Redesigning a three-helix minibinder against the NikR C-terminal domain

The target is the nickel-binding C-terminal domain of the transcription factor NikR from Thermofilum; NikR proteins regulate genes in response to nickel. Everything below, structures and outcomes alike, is computed rather than measured, so whether any of these designs really binds is unknown.

Target sequence: MSRKERFGVSMDKELFEELTDLCRALKTDRSHIVNMATRYFILEKFHYAKPHQCEGVMIMGYHHEKGEEVNSIVEKYRELILGRSHFHTMDDNCLEVLFVRGDSERIFSLEKEVENYCVMCRYIPSHKP

The binder is a 63-residue minibinder.

Starting design: SKSEEEKEELKEDFEKVMKKFAKKKGISDEDVKKLGDNLFKYAKDAKRFLEYAIAILLFLFFS

In silico complex, binder last:
Amino acid sequence: MSRKERFGVSMDKELFEELTDLCRALKTDRSHIVNMATRYFILEKFHYAKPHQCEGVMIMGYHHEKGEEVNSIVEKYRELILGRSHFHTMDDNCLEVLFVRGDSERIFSLEKEVENYCVMCRYIPSHKP
Amino acid sequence: SKSEEEKEELKEDFEKVMKKFAKKKGISDEDVKKLGDNLFKYAKDAKRFLEYAIAILLFLFFS
Repeated sequence: MSRKERFGVSMDKELFEELTDLCRALKTDRSHIVNMATRYFILEKFHYAKPHQCEGVMIMGYHHEKGEEVNSIVEKYRELILGRSHFHTMDDNCLEVLFVRGDSERIFSLEKEVENYCVMCRYIPSHKP
Repeated sequence: SKSEEEKEELKEDFEKVMKKFAKKKGISDEDVKKLGDNLFKYAKDAKRFLEYAIAILLFLFFS
């Protein structure tokens, strides 16, 4: 049984409402979502050091004018791509979710190349390596 | 299987929540459905589905 620490926070009203809705929809609690969010933020700051087989999701946001560059890079790493979901937002931005699996070094290379063209780029592994 | 039933329930819940936030960003219901289908296809079980779903929604919540 893992030990847990308790503390209080304040949160923007709109964000708290969204968090609450997410908890209801996914049948989980605020503690679980906050823990996962904190872990993803910390993992983003500390890249994986050891090569391993990895799978996860890469979430990208970019302006539509960067689309050819982003697509060229994604095609370069096509062996990693299980699936791709692409969205156009109302601001002529693109949001993409890539489902990836492969060598962690190759996944990090993909992330590093594509982030040059993104306003937002995050890789979330399914499990901590 | 039981894991597939759990994933199907999570998929419906995820799409409902995602549609709410997709409206704020101008993302179509069709695109939300396609994402839900991809999640179902590529998440091997309910645990992985939930992990991916939370990660995707966190991006939309905290971006």

The starting design folds as three helices, and the third makes most of the contacts. Its oily face runs across the target's helices and strands: the binder's Leu57 reaches the target's Leu22, Phe59 reaches Ile59 and Met120, and Tyr52 covers Gly56, Val57, Phe99 and Ser126. On helix 2, the binder's Leu35 sits among the target's Ser85, Phe87, Val97 and Phe99. Charged pairs lie nearer the edge, among them the binder's Asp13 with the target's Lys27.

The first variant carries arginine in place of Glu6 and alanine in place of Glu51. Glu6, on helix 1, has no steady contact with the target, while Glu51, on helix 3, lies against the target's Met36. The modelled interface improves, and both mutations enter the template. The backbone of Ala51 now hydrogen-bonds to the target's Tyr40, and Arg6 comes near the target's Lys27 without a firm contact. The binder's Arg48 loses its salt bridge with the target's Glu55. A likely reason for the gain is that a charge no longer faces oily Met36, though the two mutations are not separated.

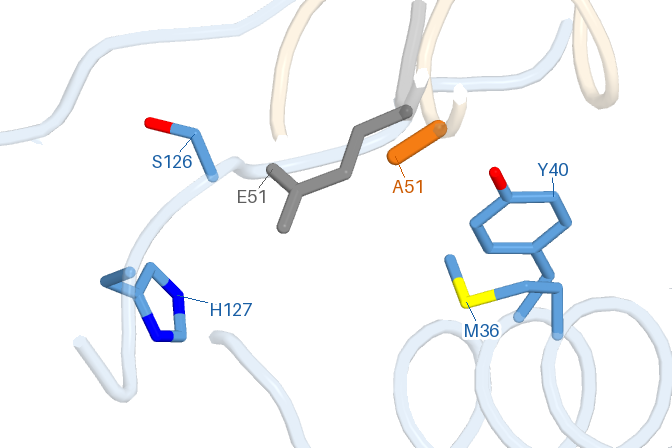
Close-up of alanine in place of the binder's Glu51, with the old side chain in gray, the new one in orange and the target's Met36, Tyr40, Ser126 and His127 in blue. These views use one predicted model apiece and draw its polar contacts as dashes; the description keeps to bonds found in a majority of the models.

The next variant puts glutamate in place of Lys47 and leucine in place of Tyr52, both on helix 3. Lys47 has no steady partner; Tyr52 rests on the target's Gly56, Val57 and Ser126. Together they are expected to reduce affinity, and the template stays as it is. Glu47 finds no steady partner either, and Leu52 keeps only Val57. Leucine probably covers this patch less well than the broad tyrosine ring.

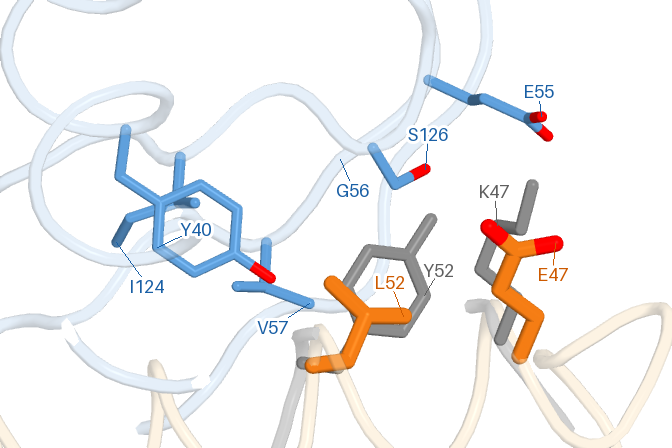
Close-up of leucine in place of the binder's Tyr52 and glutamate in place of Lys47, with the target's Tyr40, Glu55, Gly56, Val57, Ile124 and Ser126.

Leucine in place of Tyr52 is then tried with a different partner, histidine in place of Phe62. Phe62, near the end of helix 3, has no steady contact in the template. This time the modelled interface deteriorates sharply, and neither mutation is kept. Leu52 again holds only the target's Val57, and His62 touches nothing steadily. A new salt bridge from the binder's Lys44 to the target's Glu55 does not make up the difference. Losing the aromatic ring at position 52 is the likely common thread, although each test includes a second mutation.

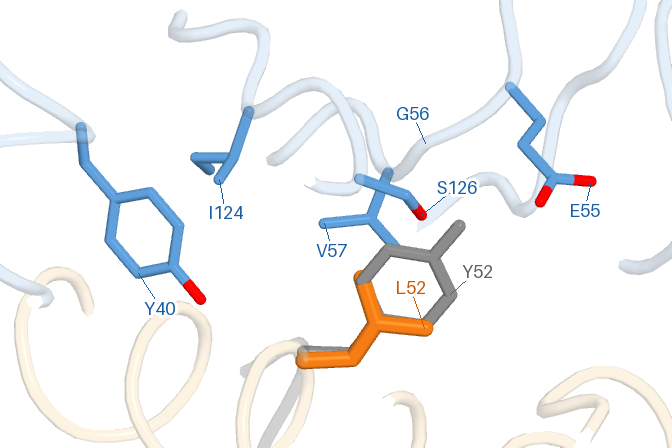
Close-up of leucine in place of the binder's Tyr52, with the target's Tyr40, Glu55, Gly56, Val57, Ile124 and Ser126.

Another variant has alanine in place of Leu50 and methionine in place of Phe59, again on helix 3. Leu50 presses on the target's Leu26, and Phe59 covers Ile59, Met120, Arg122 and Ile124. A large loss of affinity is predicted, so the template is unchanged. Ala50 loses its contact altogether, while Met59 keeps all of its neighbours but Ile124. Both changes remove oily or aromatic bulk, which probably leaves the target's surface less well covered.

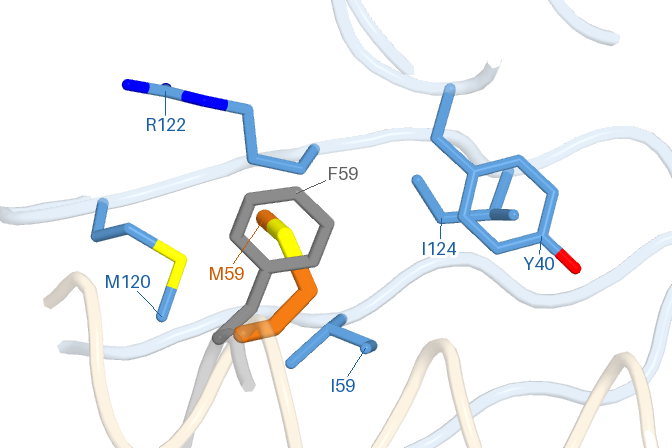
Close-up of methionine in place of the binder's Phe59, with the target's Tyr40, Ile59, Met120, Arg122 and Ile124.

Three mutations come together next: glutamate in place of Val17, leucine in place of Ile27 and alanine in place of Lys44. Val17 lies on the target's Ala25, Ile27 touches Phe87 and Thr89, and Lys44 has no steady contact. The combination is expected to reduce affinity severely, and the template stands. Glu17 still meets Ala25, but Leu27 keeps Phe87 and loses Thr89. A charge against the small, nonpolar Ala25 is one plausible cost; the variant cannot say which mutation matters most.

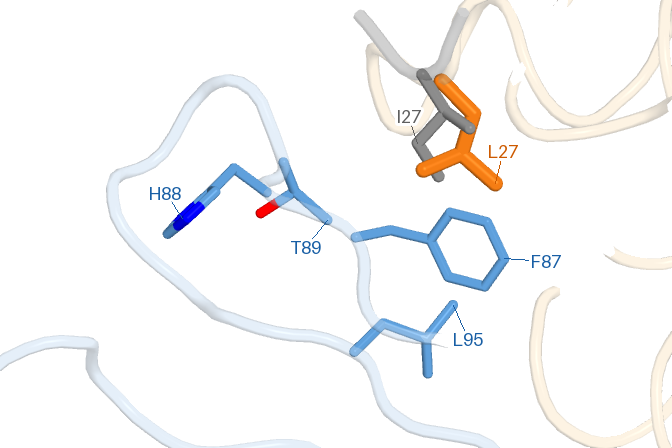
Close-up of leucine in place of the binder's Ile27, with the target's Phe87, His88, Thr89 and Leu95.

A subtler pair follows, isoleucine in place of Leu39 and leucine in place of Ile54. Leu39, on helix 2, contacts the target's Phe99; Ile54, on helix 3, sits against Ile33 and Met36. Subtle or not, the modelled interface becomes far worse, and the template is retained. Ile39 keeps Phe99, but Leu54 loses Ile33, and the binder's Leu50 loses the target's Leu26. Since leucine and isoleucine are similarly oily, side-chain shape is the likelier issue.

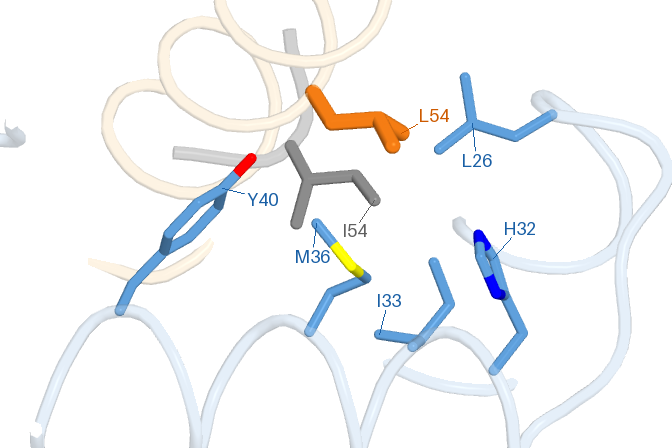
Close-up of leucine in place of the binder's Ile54, with the target's Leu26, His32, Ile33, Met36 and Tyr40.

The following variant has glutamine in place of Asp13 and histidine in place of Leu35. Asp13 forms a salt bridge with the target's Lys27, and Leu35 nestles among Ser85, Phe87, Val97 and Phe99. Predicted affinity falls heavily, and the template does not change. Neither new side chain is placed reliably, so their contacts cannot be read. The chemistry is unfavourable on both counts: a charge partner for Lys27 is gone, and a polar ring replaces an oily side chain.

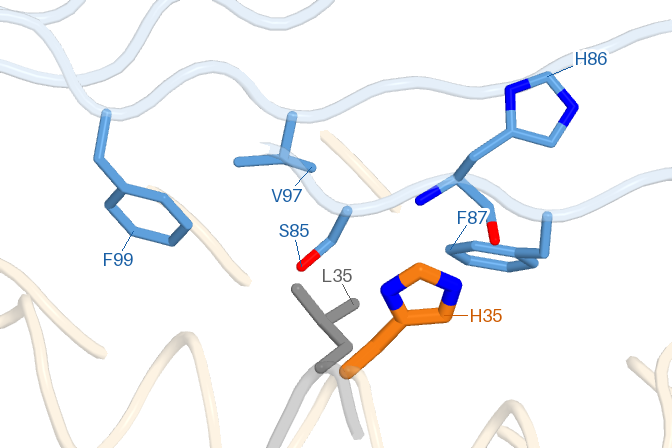
Close-up of histidine in place of the binder's Leu35, with the target's Ser85, His86, Phe87, Val97 and Phe99.

Now glutamate replaces Lys34 on helix 2, while lysine in place of Phe61 and histidine in place of Phe62 alter the end of helix 3. Lys34 only grazes the target's Ser85, and the two phenylalanines have no steady contact. This variant is expected to enhance affinity, and all three mutations join the template. His62 hydrogen-bonds to the target's Glu18, Lys61 comes close to the same residue, and Glu34 lies lightly by Arg84 and Ser85. Polar and basic side chains probably suit acidic Glu18 better than exposed aromatic ones, though the three contributions remain unseparated.

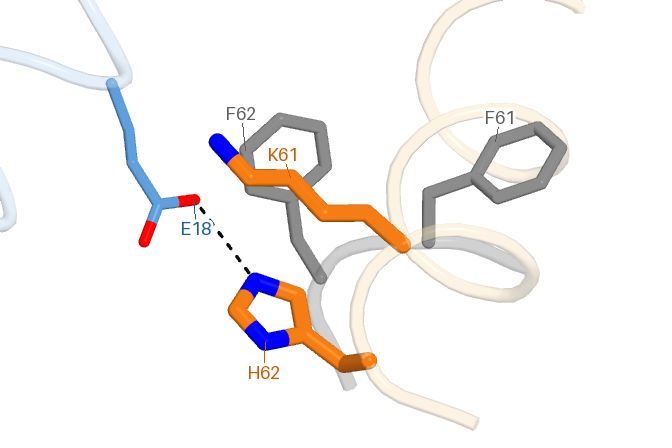
Close-up of lysine in place of the binder's Phe61 and histidine in place of Phe62, with the target's Glu18.

The next three mutations are tyrosine in place of Ile27, tryptophan in place of Ile54 and threonine in place of Ile56. The isoleucines touch, in turn, the target's Phe87 and Thr89; Leu22, Leu26 and Ile33; and Ile59 and Val97. The modelled interface deteriorates badly, leaving the template as before. None of the new side chains has a dependable position. Two much bulkier residues and one more polar one may all disturb a closely matched oily surface.

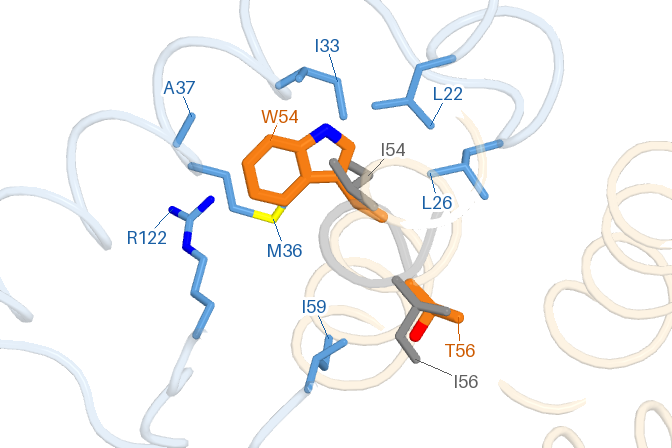
Close-up of tryptophan in place of the binder's Ile54 and threonine in place of Ile56, with the target's Leu22, Leu26, Ile33, Met36, Ala37, Ile59 and Arg122.

Another triple has glutamine in place of Lys24, glutamine in place of Asp31 and phenylalanine in place of Leu35. Lys24 lies loosely by the target's Met90, Asp31 rests on Phe87, and Leu35 still holds Ser85, Phe87, Val97 and Phe99. Affinity is predicted to drop, and none of the three is adopted. All three new residues keep the old neighbours, so the contacts do not explain the result.

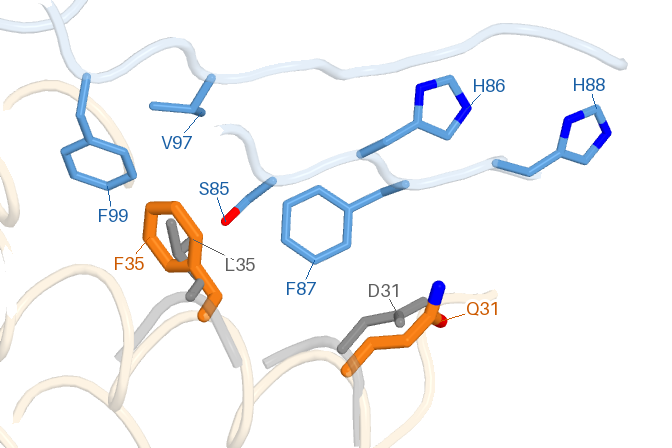
Close-up of phenylalanine in place of the binder's Leu35 and glutamine in place of Asp31, with the target's Ser85, His86, Phe87, His88, Val97 and Phe99.

Isoleucine in place of Asn38 now comes with glutamate in place of Lys47. Asn38, on helix 2, hydrogen-bonds to the target's Ser85 and lies on Phe99; Lys47 is only loosely near Met36. The modelled interface improves, and both mutations are carried forward. The binder shifts in its pose, and Glu47 forms salt bridges with the target's Arg39 and Lys128, while Ile38 makes only light contacts. An acid facing two basic residues is a likely source of the gain, but Ile38 and the shift may also contribute.

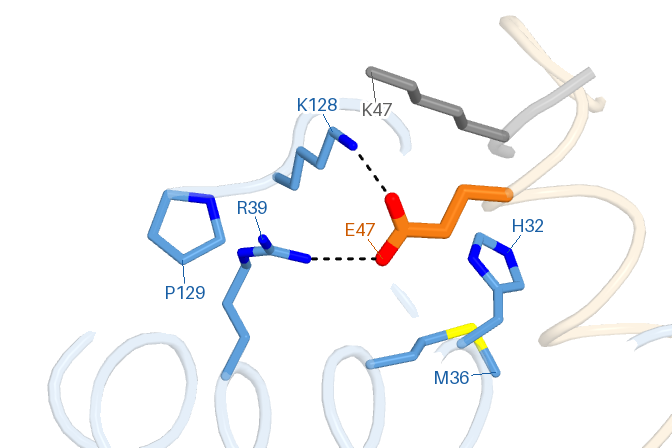
Close-up of glutamate in place of the binder's Lys47, with the target's His32, Met36, Arg39, Lys128 and Pro129.

Position 47 changes again, with tyrosine in place of Glu47 and glutamate in place of Tyr52. Glu47 has the salt bridges just described, and Tyr52 now covers the target's Val57, Ile59 and Ile124. The pair is expected to reduce affinity greatly, and the template keeps its original residues. Neither replacement is placed with confidence. The likely problem is twofold: the acid leaves its basic partners, and a new charge faces an oily patch.

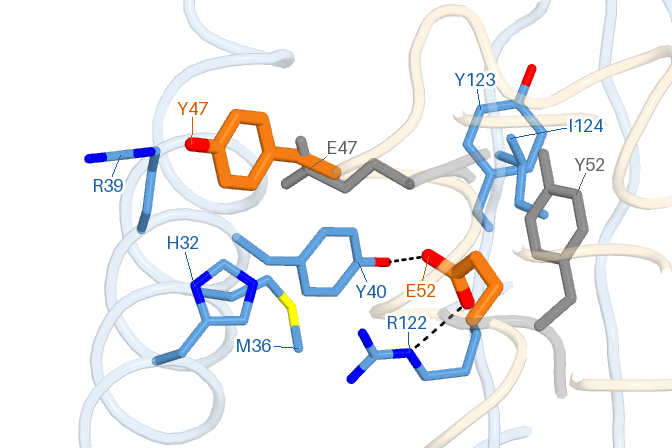
Close-up of tyrosine in place of the binder's Glu47 and glutamate in place of Tyr52, with the target's His32, Met36, Arg39, Tyr40, Arg122, Tyr123 and Ile124.

Next come tyrosine in place of Phe14 and leucine in place of Ile38. Phe14 lightly touches the target's Leu26, and Ile38 lightly meets Ser85, Phe87 and Val97. The predicted interface is much worse, so both are dropped. Leu38 gains the target's Phe99 and Tyr14 stays near Leu26, but the binder's Glu47 no longer lies snugly against Met36 and Lys128. With gains and losses mixed, the contacts give no clear reason.

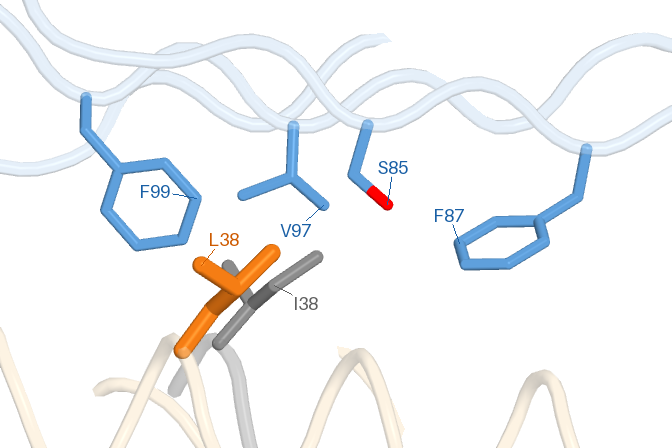
Close-up of leucine in place of the binder's Ile38, with the target's Ser85, Phe87, Val97 and Phe99.

A gentler variant has lysine in place of Arg6 and serine in place of Glu34. The side chain of Arg6 hydrogen-bonds to the backbone of the target's Leu26 and Lys27, and Glu34 rests on Phe87. Predicted affinity is essentially unchanged, and the template stays put. Lys6 loses its steady contacts, whereas Ser34 keeps Phe87. Either these positions matter little, or their effects cancel.

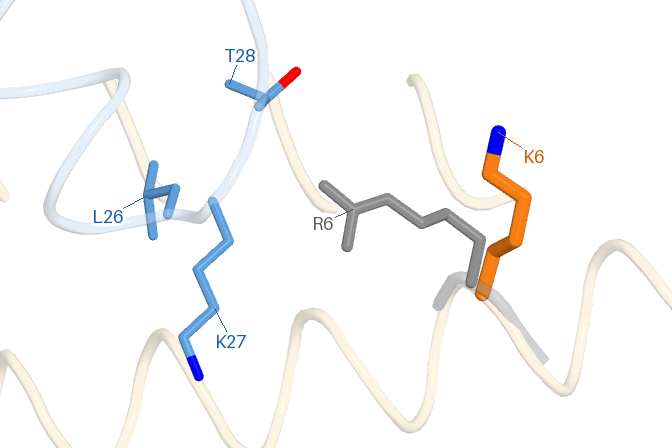
Close-up of lysine in place of the binder's Arg6, with the target's Leu26, Lys27 and Thr28.

Glycine in place of Ala22 and phenylalanine in place of Leu60 make the next variant. Ala22, in a loop, has no steady contact, and Leu60, on helix 3, lightly brushes the target's Thr89. The modelled interface improves, and the template takes both mutations. Phe60 settles on the target's Thr89 and Leu95, although the binder's Lys25 gives up its salt bridge with Asp91. The larger aromatic side chain probably covers more oily surface; what Gly22 adds is unclear.

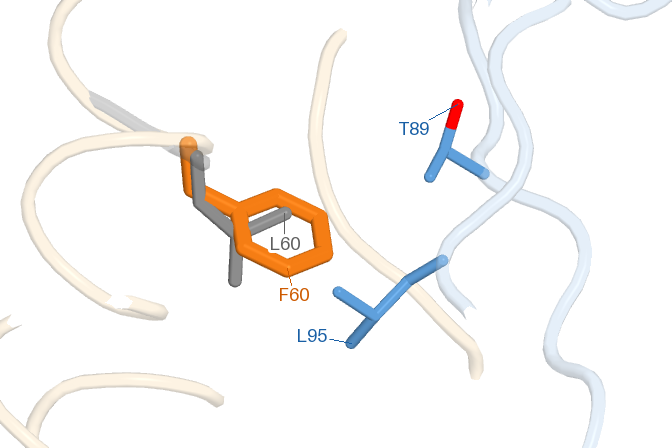
Close-up of phenylalanine in place of the binder's Leu60, with the target's Thr89 and Leu95.

Leucine in place of Lys23 and phenylalanine in place of Ile54 are paired next. Lys23, in a loop, hovers near the target's Met90, while Ile54 sits on Leu22 and Ile33. A severe loss of affinity is predicted, and the template remains. Neither new side chain is reliably positioned. Leucine, tryptophan and phenylalanine have now all failed to improve on Ile54, each in company, which suggests that this position is sensitive to shape.

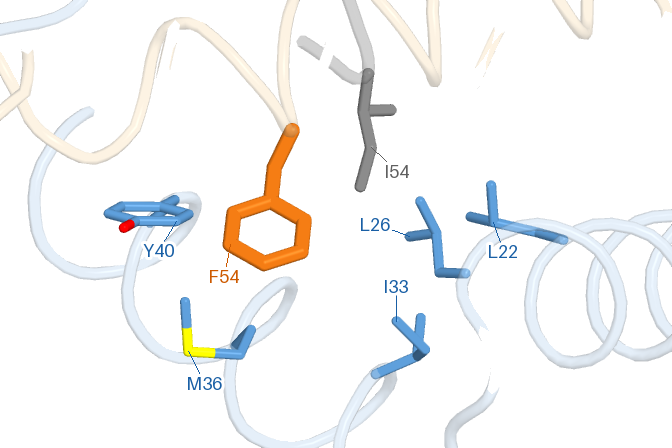
Close-up of phenylalanine in place of the binder's Ile54, with the target's Leu22, Leu26, Ile33, Met36 and Tyr40.

The template is therefore the variant with Gly22 and Phe60, and it is the best design overall, with a modelled interface far better than that of the start.

Final design: SKSEERKEELKEDFEKVMKKFGKKKGISDEDVKELGDILFKYAKDAERFLAYAIAILLFFKHS

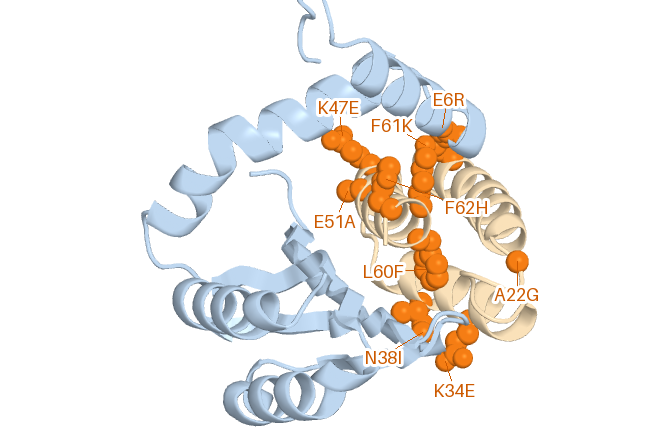
The whole final complex, with the target in pale blue, the binder in pale orange and the side chains that differ from the start as orange spheres.

For this target, the predictions favor a binder whose third helix presents a closely fitted oily face. Its Leu50, Ile54, Ile56 and Phe59 meet the target's Leu22, Leu26, Ile33, Met36, Ile59 and Met120, and every replacement tried there accompanies a large loss. Position 52 favors tyrosine over leucine or glutamate, and position 60 seems to gain from phenylalanine. On helix 2, leucine at position 35 looks preferable to histidine or phenylalanine.

Charge appears to help where it has an opposite partner: glutamate at position 47 near the target's Arg39 and Lys128, aspartate at 13 near Lys27, and lysine at 61 with histidine at 62 near Glu18. What to avoid is charge against oily patches, and swaps at the core positions that alter shape, even between similar side chains. Most of these mutations were tried in company, so the lessons for single positions remain tentative.